Student: What is the target?

Tutor: It is an MD-2-related lipid-recognition domain-containing protein from Bursaphelenchus, or possibly one domain of it. The site spans strands, loops and a short helical stretch, mixing hydrophobic and charged side chains.

Student: The target sequence is: MKLFLLCFLATVSAFPQNVIDDVHVLEDCAFPNNTDTKFHTYNCDDNVQIQVIDAVVLNRDTQQEIYPVDVKVPLLIKLRSKNNGDPITSNKVDVELAEFSKSWVTRKCQWNSVPTFGLLKNIDGCEFAKNCPLQSGDLDLLLPLDLSKYSKILKFLTGNKAYQLKIVMKDDKNENRPISCVMAQLKFSS

The starting design, a helical minibinder of 88 residues, is: SELQRILAQILGLMREIAGYIQYMPNFNYDFVQRMYRHYQAEVRDALEYGNGTEEEIEELREDMKDLRDYLREKLKEMKEEKEARRRQ

Computed backbone of the complex, before any changes:
């Protein structure tokens, strides 16, 4: 009798079967926090020694502000920050990526995790930040962003959705103690 | 042949991935579905049209393993969250 059920499923699929077409979220989510027009950042942990005051995305070569984020240009995220603790001589960076889209269960717009396959874990912060040590007091964190080495993820990103990077810096000389947590929300140009 | 063996592994991976997608609607379904459709098209090209070098097909297998492993890990996380909520 299970064979008859499978036959019924096959006949129901005589209609053009593109699962993506059938499950198209018919309504894209609105861009949150004005991310359709501007880069949005905030601190995600009040108990870490480095706090971000504001942020911009720059073209690395021209030093001009760029938005939406064009992955084809060399990018620099500049985080104007303050280190309220001792200098940090070395750090590692973890990045989590999310996409703002509807939940299939609740049908509400929310941040949904993007698979990154471990490629954005334990990144050498001294290579990205260009500022090692991270000095006490006022500090510009300079995060060069070379997305070309993440093509496995990049080719599935889209310009019609907002994305979120959760950037956690850890002091790898002190048992990976968290020293910064920044949420960066953005739109890709295409 | 070695290519036929790799393609058989890819078909098994595709079945596993499709199975996971059907049972796990609480994560980024649209993103994962875009990945699945892309890999499905590449598998079709290899099987129906003979497209792709052995190296390209091996890379496809490795990419699909990564997606399968990601979905397996997400399922594990969902079970752990459900267990934690039940204890509260």

Tutor: All the structures and binding changes we discuss are computed, not measured. Each variant is compared with the current lead, which begins as the starting design.

Student: What is the net effect on binding of Arg15→Gln, in the binder's first helix?

Tutor: No net effect is predicted. Arg15 has no steady partner, while glutamine touches the target's Phe15. Elsewhere, binder Arg37 leaves target Ile20. These contacts seem to matter little, and the mutation is not kept.

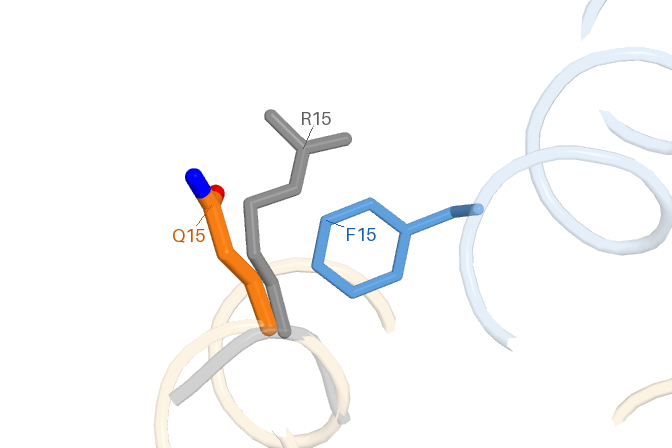
Arg15→Gln beside target Phe15, with the old side chain gray, the new one orange and target residues blue. Throughout, dashed lines are the polar contacts of just the one model drawn; the discussion ignores those that don't recur across predictions.

Student: What would you expect Tyr70→Ile, in the third helix, to do?

Tutor: Probably weaken binding a great deal. Both side chains lie against the target's Pro115 and Phe117, so the contacts don't explain the loss. Isoleucine branches right beside the backbone, which may fit poorly here. Tyrosine stays.

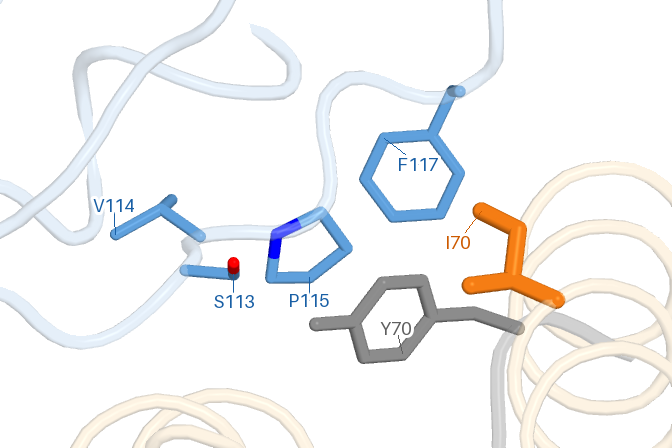
Tyr70→Ile with target Ser113, Val114, Pro115 and Phe117.

Student: What is the expected affinity change for Arg37→Phe, in the second helix?

Tutor: None to speak of is predicted. The ring meets target Ile20 as arginine does, while binder Gln33 loses touch with that residue. A more hydrophobic partner for Ile20 apparently adds little, so the current lead stands.

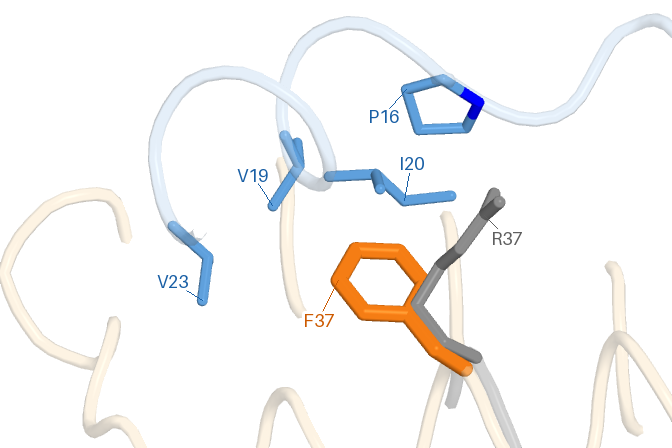
Arg37→Phe with target Pro16, Val19, Ile20 and Val23.

Student: Does Tyr70→Phe improve or worsen binding?

Tutor: Neither; it looks neutral in the prediction. Phenylalanine keeps the target's Pro115 and trades Phe117 for Ser113 and Val114. Binder Asn28 gains a backbone hydrogen bond with target Trp104, but binder Asp63 loses its salt bridge to target Lys152. The tyrosine hydroxyl seems dispensable, though the swap is not adopted.

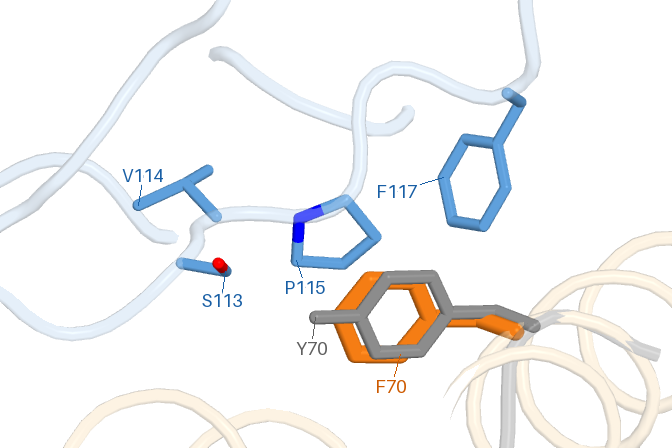
Tyr70→Phe with target Ser113, Val114, Pro115 and Phe117.

Student: Would Asp63→Trp, in the third helix, help or hurt?

Tutor: It is predicted to hurt badly. Aspartate forms a salt bridge with target Lys152. Tryptophan still touches that lysine but cannot pair with its charge. The lost pairing, perhaps together with the added bulk, is the likely cost. Asp63 stays.

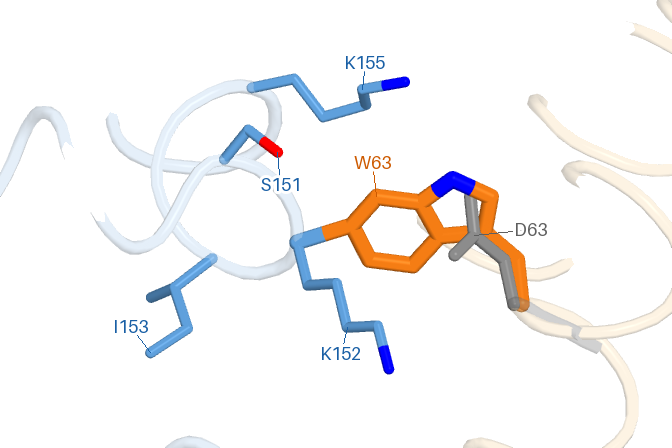
Asp63→Trp with target Ser151, Lys152, Ile153 and Lys155.

Student: What is the net effect of Met35→Leu, in the second helix?

Tutor: A large predicted loss, so it is dropped. Methionine nestles against the target's Phe117 and Phe156, whereas the leucine variant cannot be placed reliably on the target. Both residues are hydrophobic, which suggests that shape matters: a flexible, unbranched chain may reach where a branched one cannot.

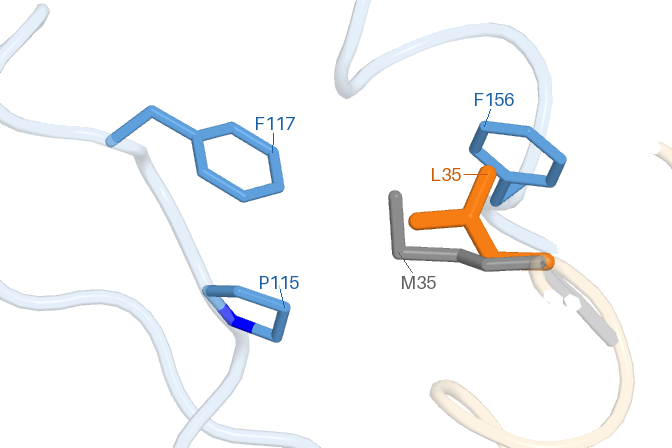
Met35→Leu with target Pro115, Phe117 and Phe156.

Student: What would you expect from Arg37→Tyr?

Tutor: Probably no change in binding. Tyrosine keeps the contact with target Ile20 and adds a hydrogen bond to target Asp21, while binder Tyr70 slips off target Phe117. An extra hydrogen bond need not be a net gain, and the current lead is unchanged.

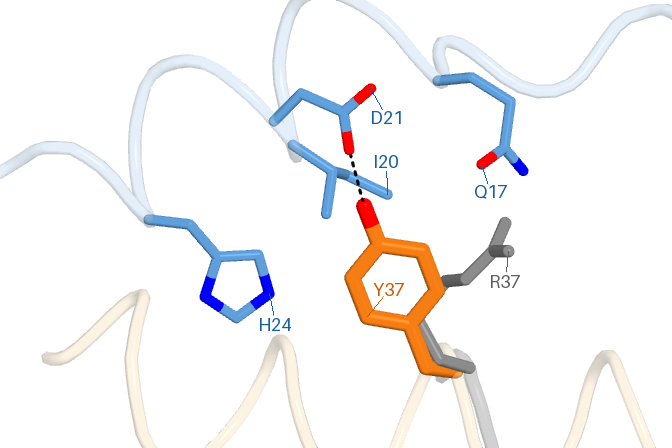
Arg37→Tyr with target Gln17, Ile20, Asp21 and His24.

Student: What is the expected affinity change for Arg34→His, in the second helix?

Tutor: A predicted decrease. Arginine makes a salt bridge with the target's Glu99 and a hydrogen bond to its Phe156 backbone, despite the like charge of its Lys161 nearby. Histidine, shorter and mostly neutral, merely rests against Phe156. Losing those polar links probably outweighs any relief from repulsion, so Arg34 stays.

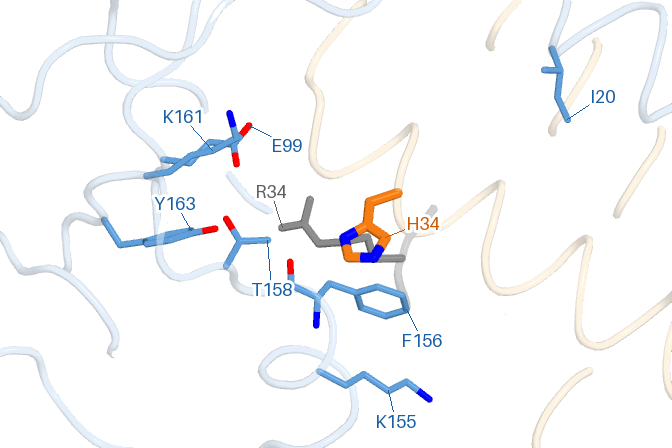
Arg34→His with target Glu99, Phe156 and Lys161.

Student: Does Phe27→Ala, in the loop after the first helix, improve or worsen binding?

Tutor: Neither, according to the prediction. Both residues lack a lasting contact with the target, so removing the ring takes nothing from the interface. The mutation is not carried forward.

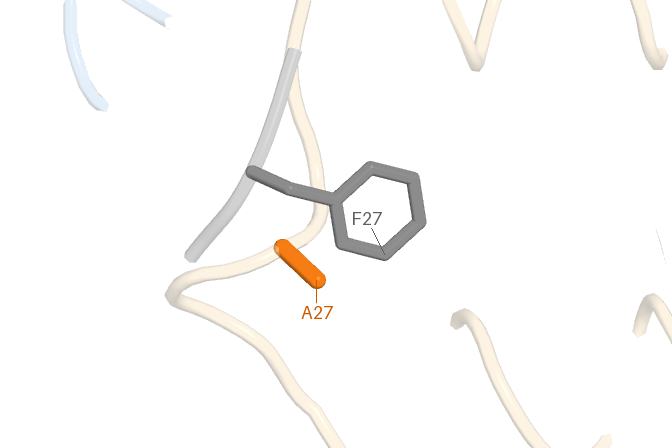
Phe27→Ala, with no target residue close enough to be drawn.

Student: Would Met35→Trp together with Asp63→Glu help or hurt?

Tutor: The pair is predicted to hurt severely and is dropped. No trustworthy binding arrangement emerges to replace Met35 against the target's Phe117 and Phe156, or Asp63 against its Lys152. Glutamate preserves the charge and position 35 already looks sensitive to shape, so I suspect the bulky tryptophan, but this variant cannot separate them.

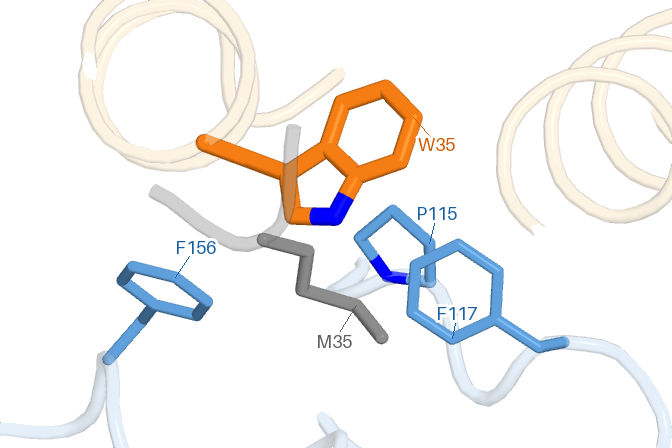
Met35→Trp with target Pro115, Phe117 and Phe156.

Student: What is the net effect of Arg37→Ala?

Tutor: No net effect is computed, although alanine gives up the contact with target Ile20. With phenylalanine and tyrosine also neutral, position 37 appears to contribute little. The current lead stands.

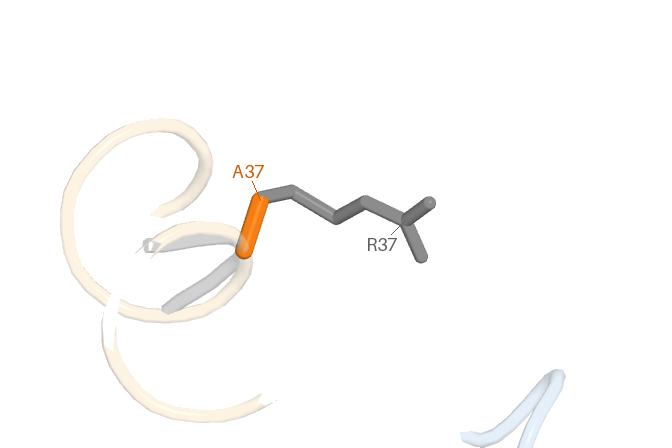
Arg37→Ala, with no target residue close enough to be drawn.

Student: What would you expect from Ala18→Arg, in the first helix, with Gln33→Met, in the second?

Tutor: Probably stronger binding, and this variant becomes the current lead. Position 18 has no steady partner before or after, and Met33 lacks glutamine's contact with target Ile20. Meanwhile, binder Met24 comes against target Trp104. The benefit may be indirect, and neither mutation can be credited alone.

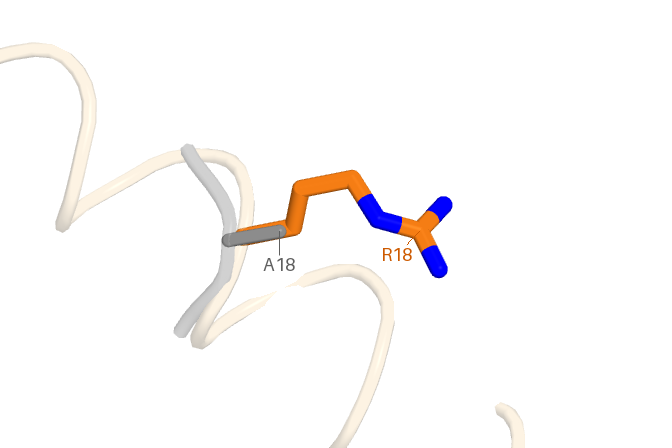
Ala18→Arg, with no target residue close enough to be drawn.

Student: What is the expected affinity change for Phe31→Ser, in the second helix?

Tutor: A predicted decrease. The ring sits among the target's Val114, Pro115, Phe156 and Leu157 and touches its Glu99. Serine retains Val114 and makes a backbone hydrogen bond to Glu99. Some new contacts appear elsewhere, but they evidently don't make up for leaving this hydrophobic patch unfilled. Phe31 stays.

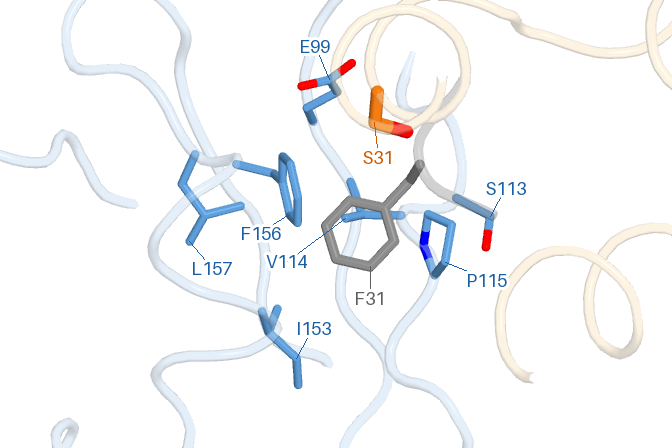
Phe31→Ser with target Glu99, Val114, Pro115, Phe156 and Leu157.

Student: Does Met24→Lys, in the loop, with Tyr39→Ala, in the second helix, improve or worsen binding?

Tutor: It worsens predicted binding and is not kept. Met24 touches target Trp104 and Tyr39 touches target Phe156, while neither replacement finds a partner. The binder shifts, gaining a salt bridge from its Glu16 to target Lys152, but its Phe31 leaves target Leu157. Lost hydrophobic packing is a plausible cause, though either mutation could be responsible.

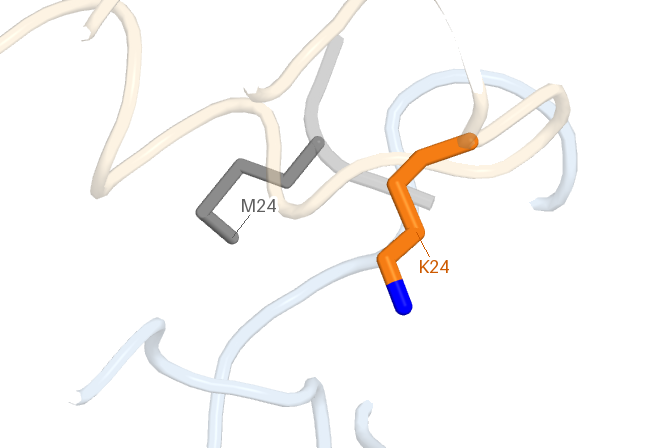
Met24→Lys, with no target residue close enough to be drawn.

Student: Would Arg34→Gln with Arg37→Asn help or hurt?

Tutor: Hurt, in the prediction, so both arginines stay. Gln34 keeps the hydrogen bond to the target's Phe156 backbone but loses the salt bridge with its Glu99. Asn37 gives up only a glancing contact with target Asp22. Given how tolerant position 37 has been, the missing charge at 34 is the likelier cause.

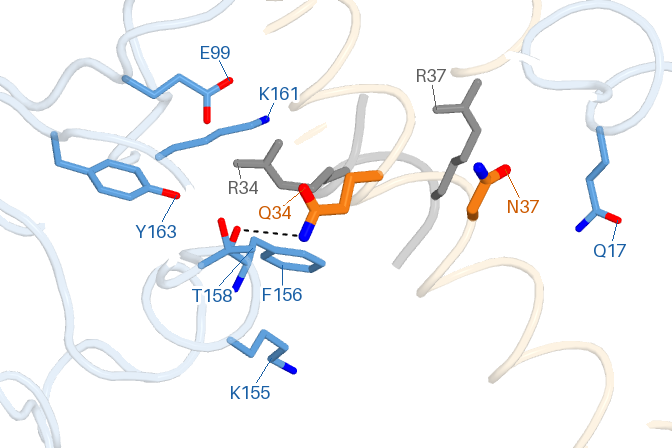
Arg34→Gln and Arg37→Asn with target Gln17, Glu99, Phe156 and Lys161.

Student: What is the net effect of combining Met35→Leu and Arg37→Tyr?

Tutor: A large predicted loss, and the pair is dropped. Met35's fit against the target's Phe117 and Phe156 and Arg37's faint touch on its Asp22 give way to a complex too uncertain to interpret. Separately, in the starting design, Leu35 is just as disruptive and Tyr37 is neutral, which points to the leucine.

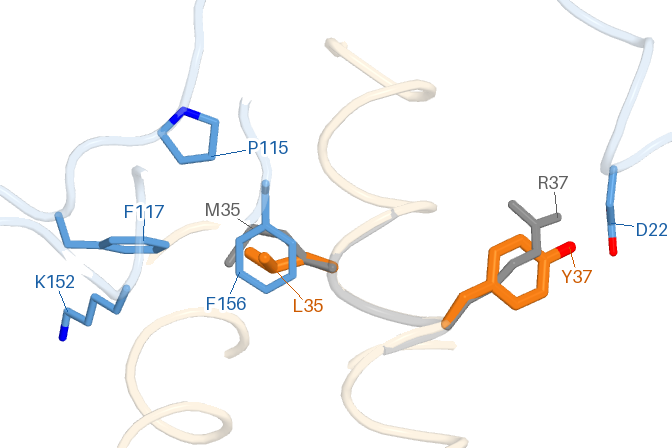
Met35→Leu and Arg37→Tyr with target Asp22, Pro115, Phe117 and Phe156.

Student: What would you expect Tyr70→Trp to do?

Tutor: Probably strengthen binding, making this the current lead. Tryptophan meets the target's Pro115 and Phe117 just as tyrosine does, but the binder shifts. Its Arg18 and Ile21 now reach target Trp104, and Ile21 also meets target Val105. Binder Met24 leaves Trp104, and binder Asp30 loses a salt bridge to target Lys161. The gain may come from this repositioning more than from the ring itself.

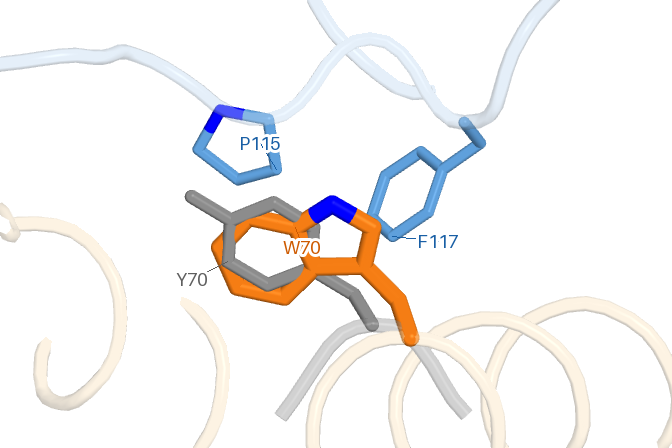
Tyr70→Trp with target Pro115 and Phe117.

Student: What is the expected affinity change for Trp70→Glu?

Tutor: A predicted increase, so this becomes the current lead. Glutamate still lies against the target's Pro115 and Phe117, presumably through the carbon part of its side chain. Binder Asn26 gains a backbone hydrogen bond to target Ser113, while binder Asn28 packs less against target Glu99. These contacts don't fully explain the gain, but a ring is evidently not required at 70 in this arrangement.

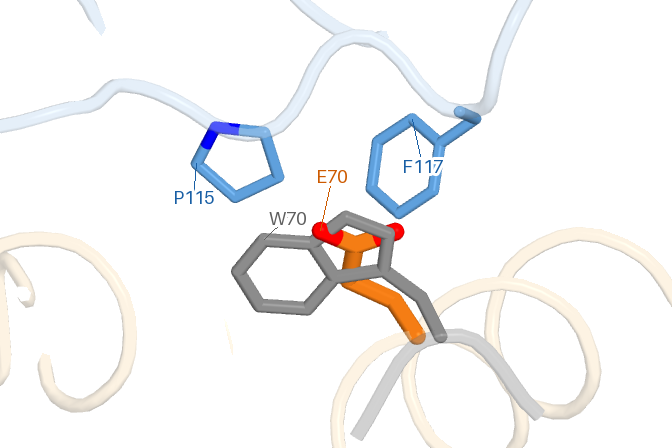
Trp70→Glu with target Pro115 and Phe117.

Student: Which design comes out best overall?

Tutor: The one carrying Ala18→Arg, Gln33→Met and Tyr70→Glu. It is predicted to bind far better than the starting design, and its interface is modelled with confidence.

Its sequence is: SELQRILAQILGLMREIRGYIQYMPNFNYDFVMRMYRHYQAEVRDALEYGNGTEEEIEELREDMKDLRDELREKLKEMKEEKEARRRQ

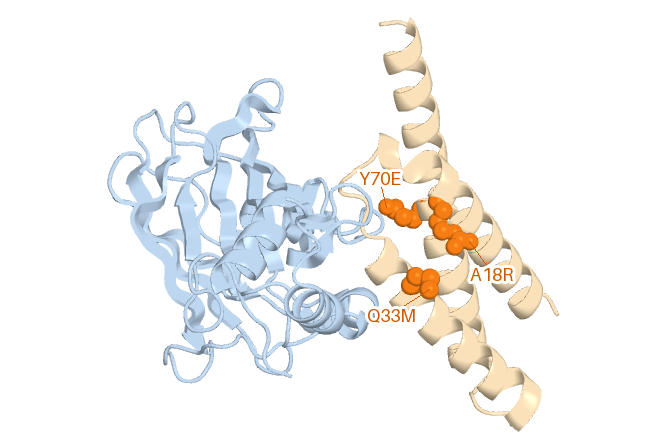
The whole final complex, with the target pale blue, the binder pale orange and the side chains that differ from the start as orange spheres.

Student: So what does this target want from a binder?

Tutor: The predictions favor a hydrophobic center supported by charge pairs. In the binder's second helix, they favor a large ring at 31 against the target's Val114, Pro115, Phe156 and Leu157, and flexible methionine at 35 against its Phe117 and Phe156. Binder His38 and Tyr39 also cover Phe156. Alongside, they favor arginine at 34 for target Glu99, and aspartate at 63, which joins binder Asp66 in pairing with target Lys152.

In the best design, the binder's Arg18, Ile21, Tyr29 and Asp30 gather around target Trp104, and its loop residues Pro25, Asn26 and Asn28 form hydrogen bonds along the neighboring strands, though these roles are not tested individually. At binder position 70, glutamate fares best and aromatic residues are accepted, while positions 15, 27 and 37 seem to matter little.

The predictions argue against leucine and probably tryptophan at 35, isoleucine at 70, shrinking Phe31 to serine, and giving up the charges at 34 and 63.